# Substitutions in a minibinder against ribosomal protein bS16

The target is small ribosomal subunit protein bS16 from Anaerolineae.

Target sequence: MVRIRLRRVGAKKQPSYRVVVAHSESPRDGRFIETIGFYNPRTDPPTVEIKAERALYWLQHGAQPSDPVVRMLRNLGIMDKFARLKAGADIETLLAELAEEKAAAEQKAALEKEAAEAEEAGPAEEVGEEVELAEAEAAEEGVPEKEDTGESSD

Starting binder: DDEEEFELEYIIEYIDDTLAYSHMEYHDYKEKIKEKKKDGEDSSKEVEKAKKILEQINKLEDLLDELEEELEELEEEDDDN

Backbone model:
């Protein structure tokens, strides 16, 4: 049985994941067939990348994605395209649609990041609750938080 | 021991999947909180959920570290034997 699952590659308490295809019997750190993507939950927004053609190929061949991978595939629109592929749609058309959707989503995310940075520059009243959430994240990673005036790299 | 190593690998994999999924849920709640604050709605329930998810992530990370150390010790039996 072939599975599509996450393989952790990040440092301790700094998780980052590859999306890999492996036999279900394979150890989590052992052999795998192919790397088809990457997930970094520590970026804002989180970084999610999957090679759509490879994902569709493995899904078409009966690979079983783990719960977090299913969620990634659904959010990227790949599961919807897989349903259409099974119904006979042309794969090149589906891949072109996914590429356009990815580009549009990346533009939207960049725009939202600029808008969010403008709102954080204003002292929004979400500070009380988000400070508590951000403090928990900062304790996990040190001090890479929303304050841009820090000279952390200098 | 092969059996113990095999069981440990399964548990570690399950924890990694749970961690990845928990990070995704955490991000979802962060988005919900942002939307509710923009709409002037109360986000207290979503904040409590997000906080519990972070606590779970931290506990699972600590457990993962412990289990990975155990697994590394088992995988090094060739040098000891």
């Amino acid at each position: 049985m072939v599975r599509i699952r996450l393989r952790r590659v990040g440092a301790k308490k700094q998780p980052s994941y590859r999306v890999v295809v492996a036999h279900s019997e394979s150890p989590r750190d052992g052999r795998f067939i192919e790397t088809i993507g990457f997930y970094n939950p520590r970026t804002d927004p989180p970084t999610v990348e999957i090679k759509a053609e490879r994902a569709l190929y493995w899904l078409q061949h009966g690979a079983q994605p783990s719960d977090p991978v299913v969620r990634m595939l659904r959010n990227l629109g790949i599961m919807d395209k897989f349903a259409r592929l099974k119904a006979g749609a042309d794969i090149e058309t589906l891949l072109a649609e996914l590429a356009e959707e990815k580009a549009a989503a990346e533009q939207k995310a960049a725009l939202e990041k600029e808008a969010a940075e403008a709102e954080e520059a204003g002292p929004a009243e979400e500070v009380g609750e988000e400070v508590e959430l951000a403090e928990a994240e900062a304790a996990e990673e040190g001090v890479p938080e929303k304050e841009d005036t820090g000279e952390s790299s200098d | 021991d092969d059996e113990e190593e095999f069981e440990l690998e399964y548990i570690i994999e399950y924890i990694d999947d749970t961690l990845a999924y928990s990070h995704m849920e955490y991000h979802d709640y962060k988005e919900k909180i942002k939307e509710k604050k923009k709409d002037g709605e109360d986000s207290s329930k979503e904040v409590e959920k997000a906080k519990k998810i972070l606590e779970q992530i931290n506990k699972l990370e600590d457990l993962l570290d412990e289990l990975e150390e155990e697994l590394e010790e088992l995988e090094e039996e060739d040098d000891d034997n």

All structures and outcomes here are computed predictions, not measurements, and real binding may differ.

## Mutant 1

If we introduced Asp17→Ala/Glu61→Asp into the starting binder, should we expect it to improve?

Prediction: No, expect a decline. Ala17, in the binder's first helix, still rests on target Pro68. Asp61, in its second helix, keeps the salt bridge to target Arg8 but stops packing on target Lys13, perhaps because it is shorter. The binder shifts, losing contacts from its Ile12 and Asp62. The starting design remains the incumbent.

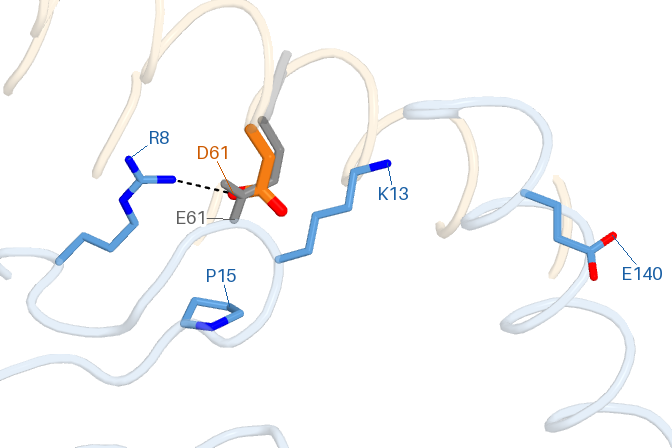
Glu61→Asp near target Arg8 and Lys13, with the old side chain gray, the new one orange and target residues blue. In every panel, a dashed line is a polar contact in that particular model; a bond that most other predictions lack is treated as absent in the text.

## Mutant 2

What happens to binding in the Ala20→Val/Lys30→Val mutant?

Prediction: It likely goes down. In the first helix, Ala20 nestles against target Tyr17 and Pro68. Valine also reaches target Leu6 and Tyr39, but the binder moves and its Met24 loses that tyrosine, suggesting crowding. Position 30 trades a glancing contact with target Asp44 for packing on target Val131.

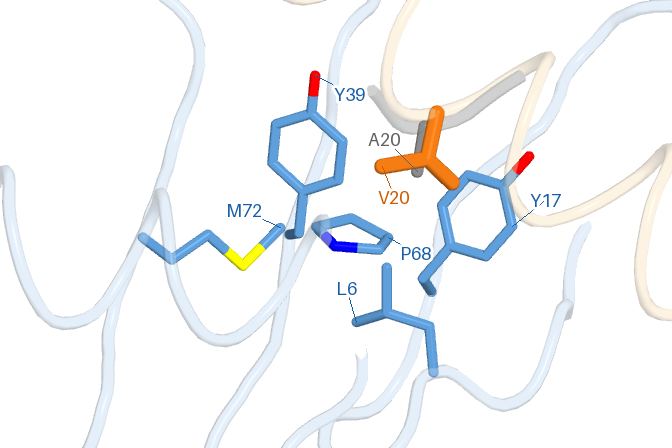
Ala20→Val among target Leu6, Tyr17, Tyr39 and Pro68.

## Mutant 3

How is binding affected by Asp17→Glu/Met24→Arg/Lys37→Glu?

Prediction: Very negatively. The model cannot place the binder reliably. Of these first-helix residues, Asp17 touched target Pro68 and Lys37 had no stable partner, while Met24 lay against target Tyr39, Pro68, Arg71 and Met72. A positive charge in that largely hydrophobic patch, beside another arginine, is the likeliest cause.

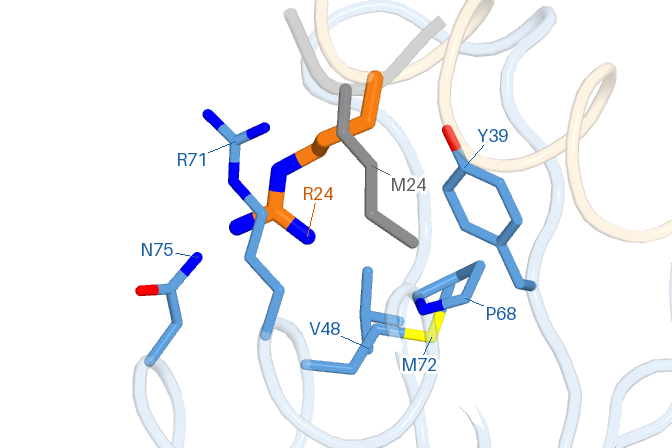
Met24→Arg among target Tyr39, Pro68, Arg71 and Met72.

## Mutant 4

Might the Ala20→Met/Met24→Asn/Lys37→Arg mutant be expected to bind more poorly?

Prediction: Yes, much more poorly. No dependable binding arrangement emerges. Methionine may overfill the space by target Tyr17, while short, polar asparagine probably cannot replace the hydrophobic packing of binder Met24. Either could be responsible.

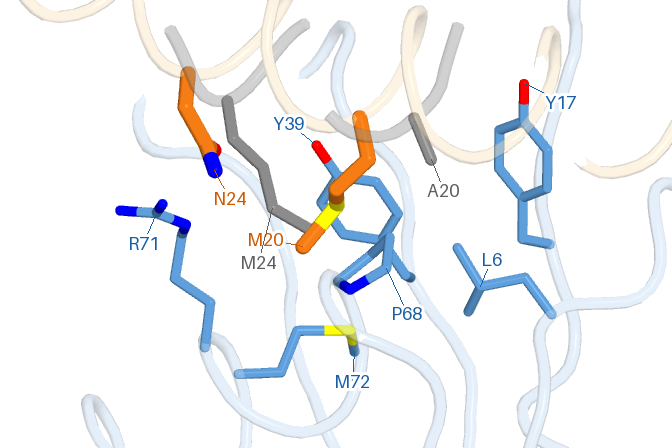
Ala20→Met/Met24→Asn near target Tyr17, Tyr39, Pro68 and Met72.

## Mutant 5

Is Ile12→Met/Asp17→Phe harmful or helpful to the complex?

Prediction: Harmful. In the first helix, Met12 packs on target Arg28 just as isoleucine did. Phe17 only grazes target Ser66 and Pro68, and the binder shifts. The ring seems to find no pocket to fill.

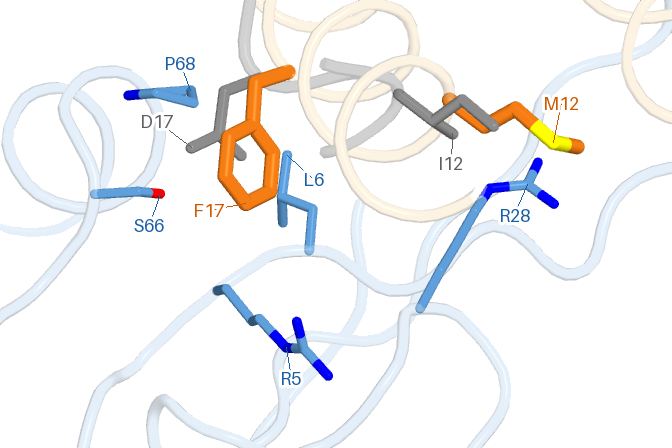
Ile12→Met/Asp17→Phe near target Arg28, Ser66 and Pro68.

## Mutant 6

If we introduced Lys34→Arg/Glu68→Lys, should we expect an improvement?

Prediction: No, expect no meaningful change. In the first helix, Arg34 turns a faint contact with target Asp44 into a salt bridge. In the second, position 68 gives up its bridge to target Arg28 and puts a positive charge near target Arg8. Gain and loss may cancel, and the incumbent stays.

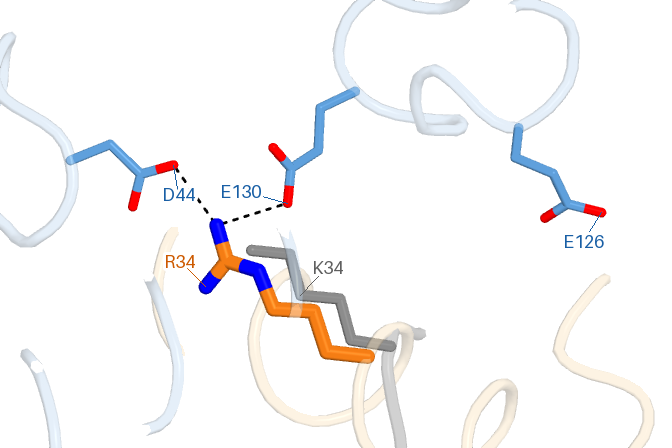
Lys34→Arg near target Asp44.

## Mutant 7

What happens to binding with Asp17→Thr/Tyr26→Phe?

Prediction: It likely falls. Thr17 still touches target Pro68, and position 26, previously unengaged in the first helix, packs on target Val131. The binder shifts, however, and its Asp16 loses a salt bridge to target Arg8. Threonine's branched side chain suits helices poorly, which may contribute.

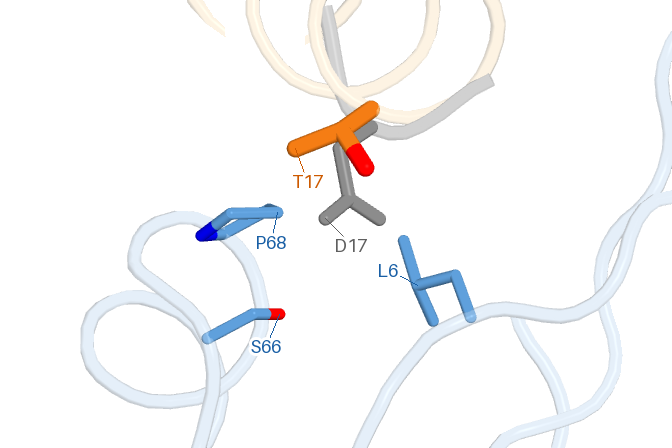
Asp17→Thr near target Leu6, Ser66 and Pro68.

## Mutant 8

How is binding affected by Ala20→Leu/Lys38→Glu?

Prediction: Very negatively. The binder has no convincing placement. Lys38, in the first helix, merely brushed target Glu119, so suspicion falls on Leu20. As with valine and methionine, a larger side chain facing target Tyr17 and Pro68 accompanies a decline, suggesting little spare room.

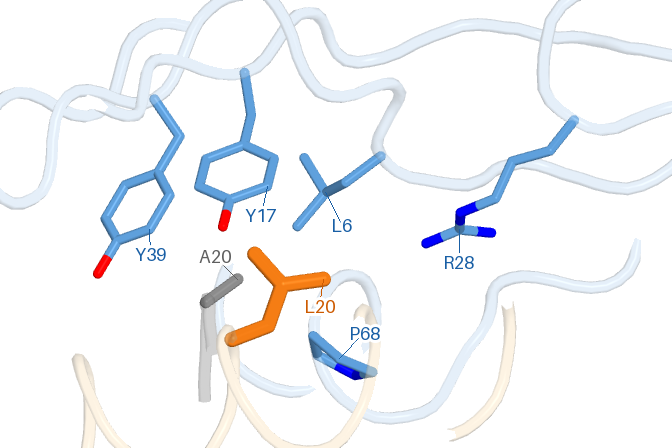
Ala20→Leu among target Leu6, Tyr17, Tyr39 and Pro68.

## Mutant 9

Might Asp17→Val/Tyr21→Trp be expected to weaken binding?

Prediction: Yes, poorer binding is expected. Val17 keeps target Pro68, and neighboring Trp21 covers target Asp67, Pro68 and Arg71 as tyrosine did, so the larger ring gains no partner. The binder moves, its Leu54 meets target Ala138, and its Asp16 loses the bridge to target Arg8. Neither substitution can be singled out.

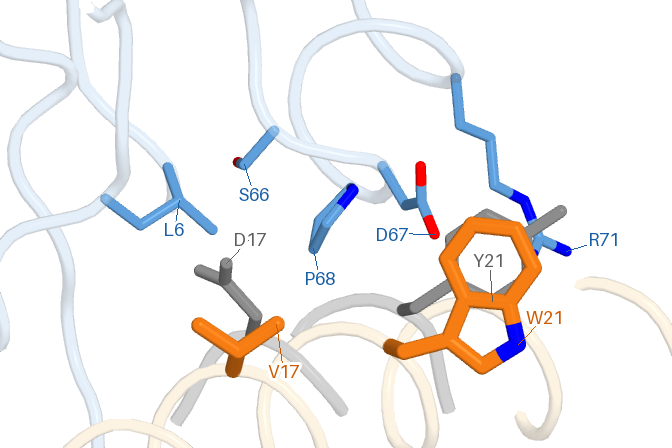
Asp17→Val/Tyr21→Trp near target Asp67, Pro68 and Arg71.

## Mutant 10

Is Lys38→Arg/Glu61→Gln harmful or helpful?

Prediction: Harmful. Arg38 loses a marginal contact with target Glu119. Gln61 still packs on target Lys13, but without a charge it cannot form the salt bridge to target Arg8. Binder Glu68 takes over that bridge, apparently without making up the loss.

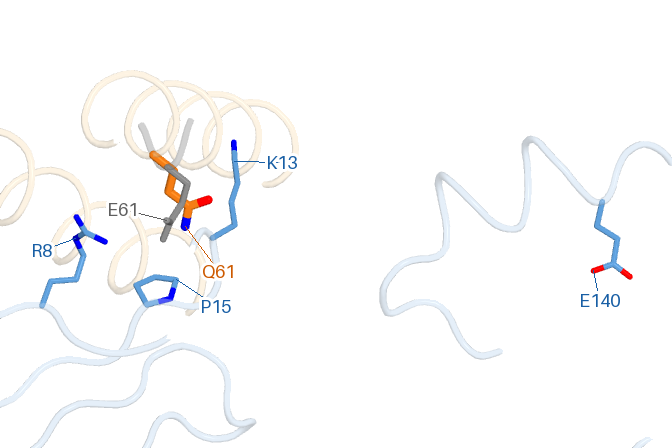
Glu61→Gln near target Arg8 and Lys13.

## Mutant 11

If we introduced Ala50→Glu/Lys51→Arg/Glu69→Lys, should we expect an improvement?

Prediction: No, expect little change. All three lie in the second helix, where positions 50 and 51 make no lasting target contact before or after. Lys69 forfeits the salt bridge to target Lys12, but binder Asp65 forms one instead, perhaps compensating. The starting design is still the incumbent.

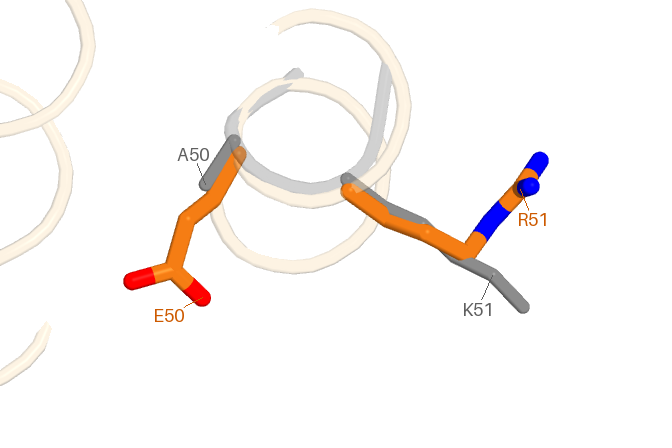
Ala50→Glu/Lys51→Arg, with the old binder overlaid on the new pose and no target residue near enough to draw.

## Mutant 12

What happens to binding with Glu13→Tyr/Glu25→Pro?

Prediction: It likely drops sharply. The model finds no trustworthy complex. Tyrosine puts a bulky ring where binder Glu13 paired with target Arg5 and packed on target Arg28. Glu25 hardly touched target Arg71, but proline there could kink the first helix right beside binder Met24.

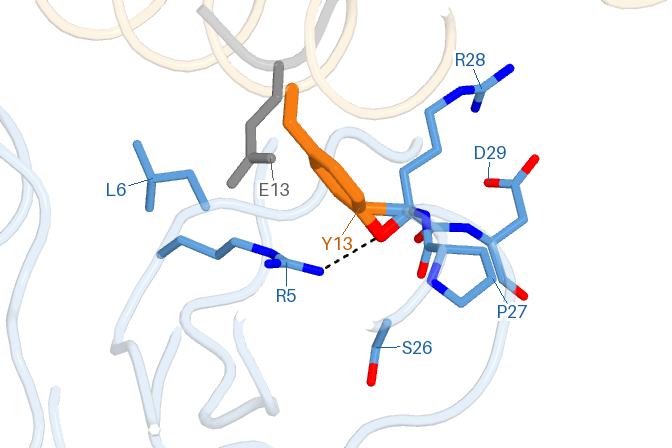
Glu13→Tyr near target Arg5, Leu6 and Arg28.

## Mutant 13

How is binding affected by Asp17→Glu/Lys34→Arg/Leu54→Met?

Prediction: Positively. Glu17 keeps target Pro68 and adds hydrogen bonds to target Ser66 and the backbone of target Leu6, plausibly through its longer reach. Arg34 bridges to target Asp44, second-helix Met54 skims target Ala139, and binder Lys37 now pairs with target Glu130. Glu17's presence here suggests it was not the problem in mutant 3. All three substitutions pass into the new incumbent.

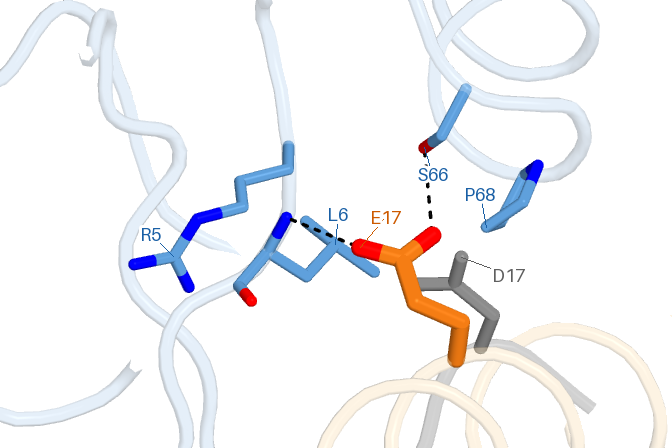
Asp17→Glu near target Leu6, Ser66 and Pro68.

## Mutant 14

Might the Lys51→Asp/Glu61→Ala mutant be expected to bind more poorly?

Prediction: Yes, expect weaker binding. Position 51, which packs on target Ala138 in the incumbent, loses that contact. Ala61 reaches neither Arg8 nor Lys13 of the target, and binder Leu64 also leaves Arg8. Together with the aspartate and glutamine mutants, this suggests position 61 needs both length and charge.

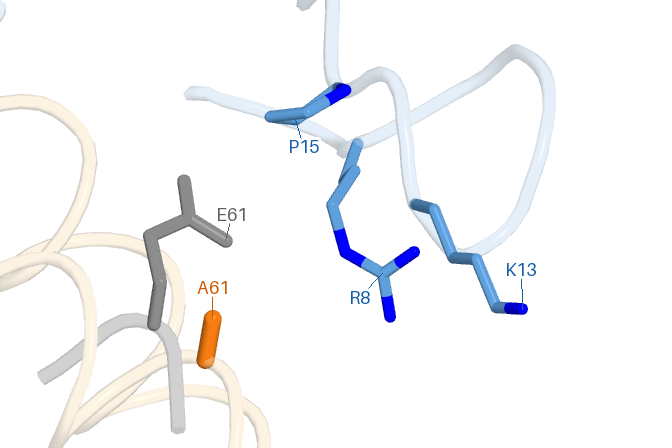
Glu61→Ala near target Arg8 and Lys13.

## Mutant 15

Is Glu25→Asp/Tyr26→Trp harmful or helpful?

Prediction: Helpful. Where glutamate scarcely met target Arg71, Asp25 forms a salt bridge, so the shorter acid may be better positioned. Position 26 exchanges the incumbent's hydrogen bond and packing with target Glu135 for hydrophobic contact with target Val131. Their separate contributions are unknown, and both are carried forward.

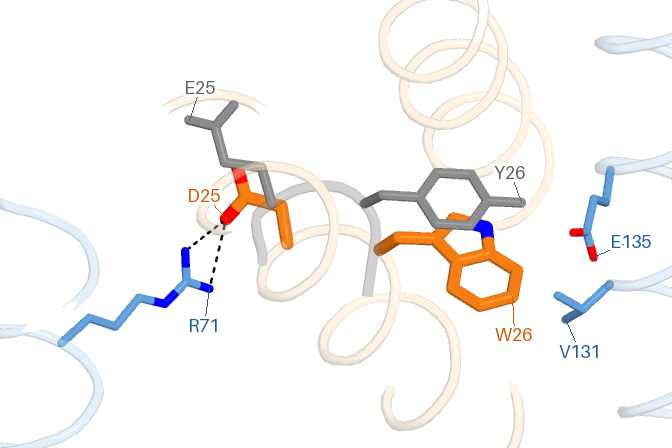
Glu25→Asp/Tyr26→Trp near target Arg71, Val131 and Glu135.

## Mutant 16

If we introduced Met24→Glu/Lys30→Tyr, should we expect an improvement?

Prediction: No, expect a decline. Glu24 keeps target Pro68, Arg71 and Met72 but loses target Tyr39, and its charge probably suits this patch poorly. Tyr30 hydrogen-bonds to target Asp44, whereas the incumbent's lysine forms a salt bridge there and packs on target Val131.

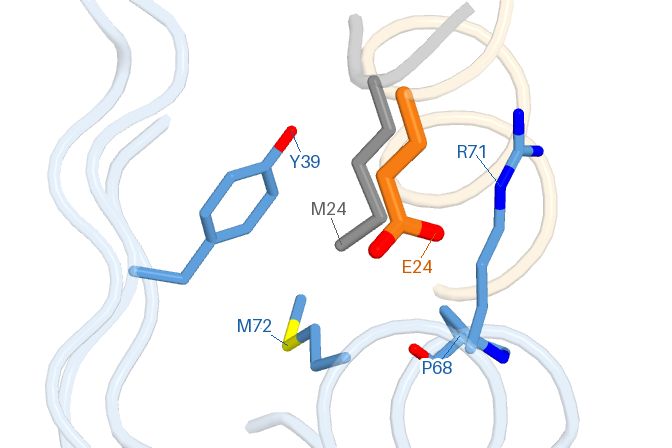
Met24→Glu among target Tyr39, Pro68, Arg71 and Met72.

## Mutant 17

What happens to binding with Glu13→Gln/His23→Tyr?

Prediction: It likely goes up. Gln13 swaps contacts with target Arg5 and Arg28 for a hydrogen bond to the backbone of target Leu6. Tyr23, in the first helix, keeps target Pro15 and Pro41, and its larger ring may cover them better. Binder Glu69 regains target Lys12, while binder Asp16 loses its bridge to target Arg8, so the contacts only partly explain the gain. Both substitutions join the incumbent.

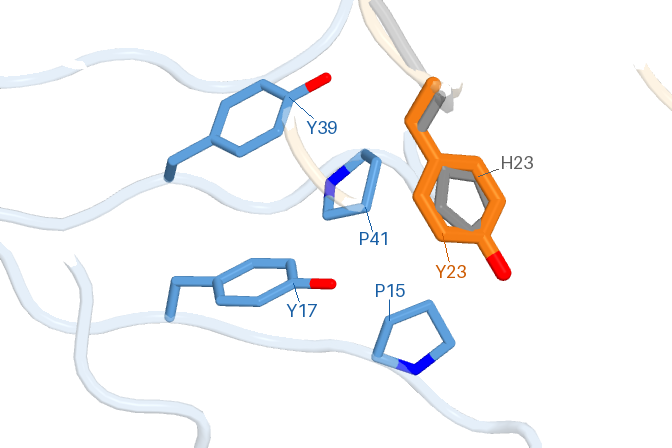
His23→Tyr near target Pro15 and Pro41.

## Mutant 18

How is binding affected by Leu19→Asn/Tyr21→Arg/Lys30→Ala?

Prediction: Negatively. First-helix position 19 is peripheral with either side chain. Arg21 gains a salt bridge to target Asp67 but surrenders tyrosine's packing on target Asp67, Pro68 and Arg71, and Ala30 loses the bridge to target Asp44. One new ion pair apparently cannot repay those losses.

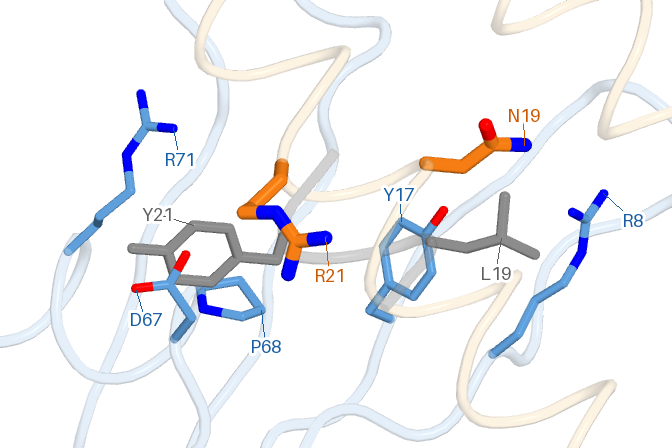
Leu19→Asn/Tyr21→Arg near target Tyr17, Asp67, Pro68 and Arg71.

## The final design

The best design is mutant 17, which carries Glu13→Gln/Asp17→Glu/His23→Tyr/Glu25→Asp/Tyr26→Trp/Lys34→Arg/Leu54→Met. It is predicted to bind far better than the starting design, with a confidently modelled interface.

Final binder: DDEEEFELEYIIQYIDETLAYSYMDWHDYKEKIREKKKDGEDSSKEVEKAKKIMEQINKLEDLLDELEEELEELEEEDDDN

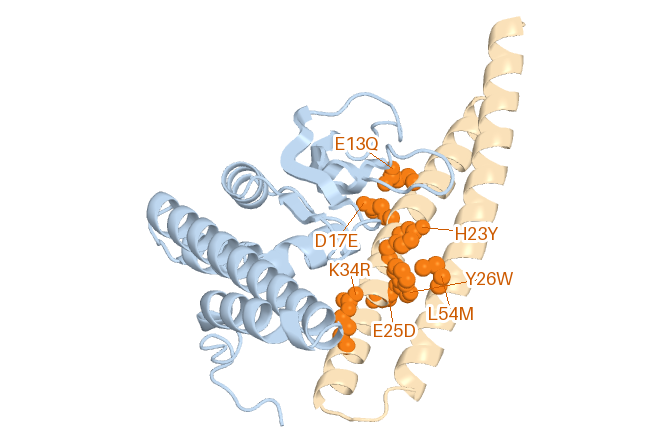
The whole final complex, with the target pale blue, the binder pale orange and side chains that differ from the start as orange spheres.

## What this target wants

The predictions favor a snug hydrophobic center on the binder's first helix: small Ala20 against target Tyr17 and Tyr39, Met24 against target Tyr39, Pro68 and Met72, and aromatic rings at 21 and 23 over the target's prolines. Beside it, they favor Gln13 and Glu17 hydrogen-bonding to the backbone of target Leu6.

Around that center, they favor complementary charges. Binder Asp25 and Asp28 meet target Arg71, and binder Lys30 and Arg34 meet target Asp44. On the second helix, Glu61 meets target Arg8, while the acids at 68 and 69 appear more dispensable.

The predictions argue against enlarging binder position 20, making 24 polar or charged, shortening or neutralizing 61, putting hydrophobic side chains at 17, or placing proline within the first helix. Because every mutant combines substitutions, each of these preferences is an inference.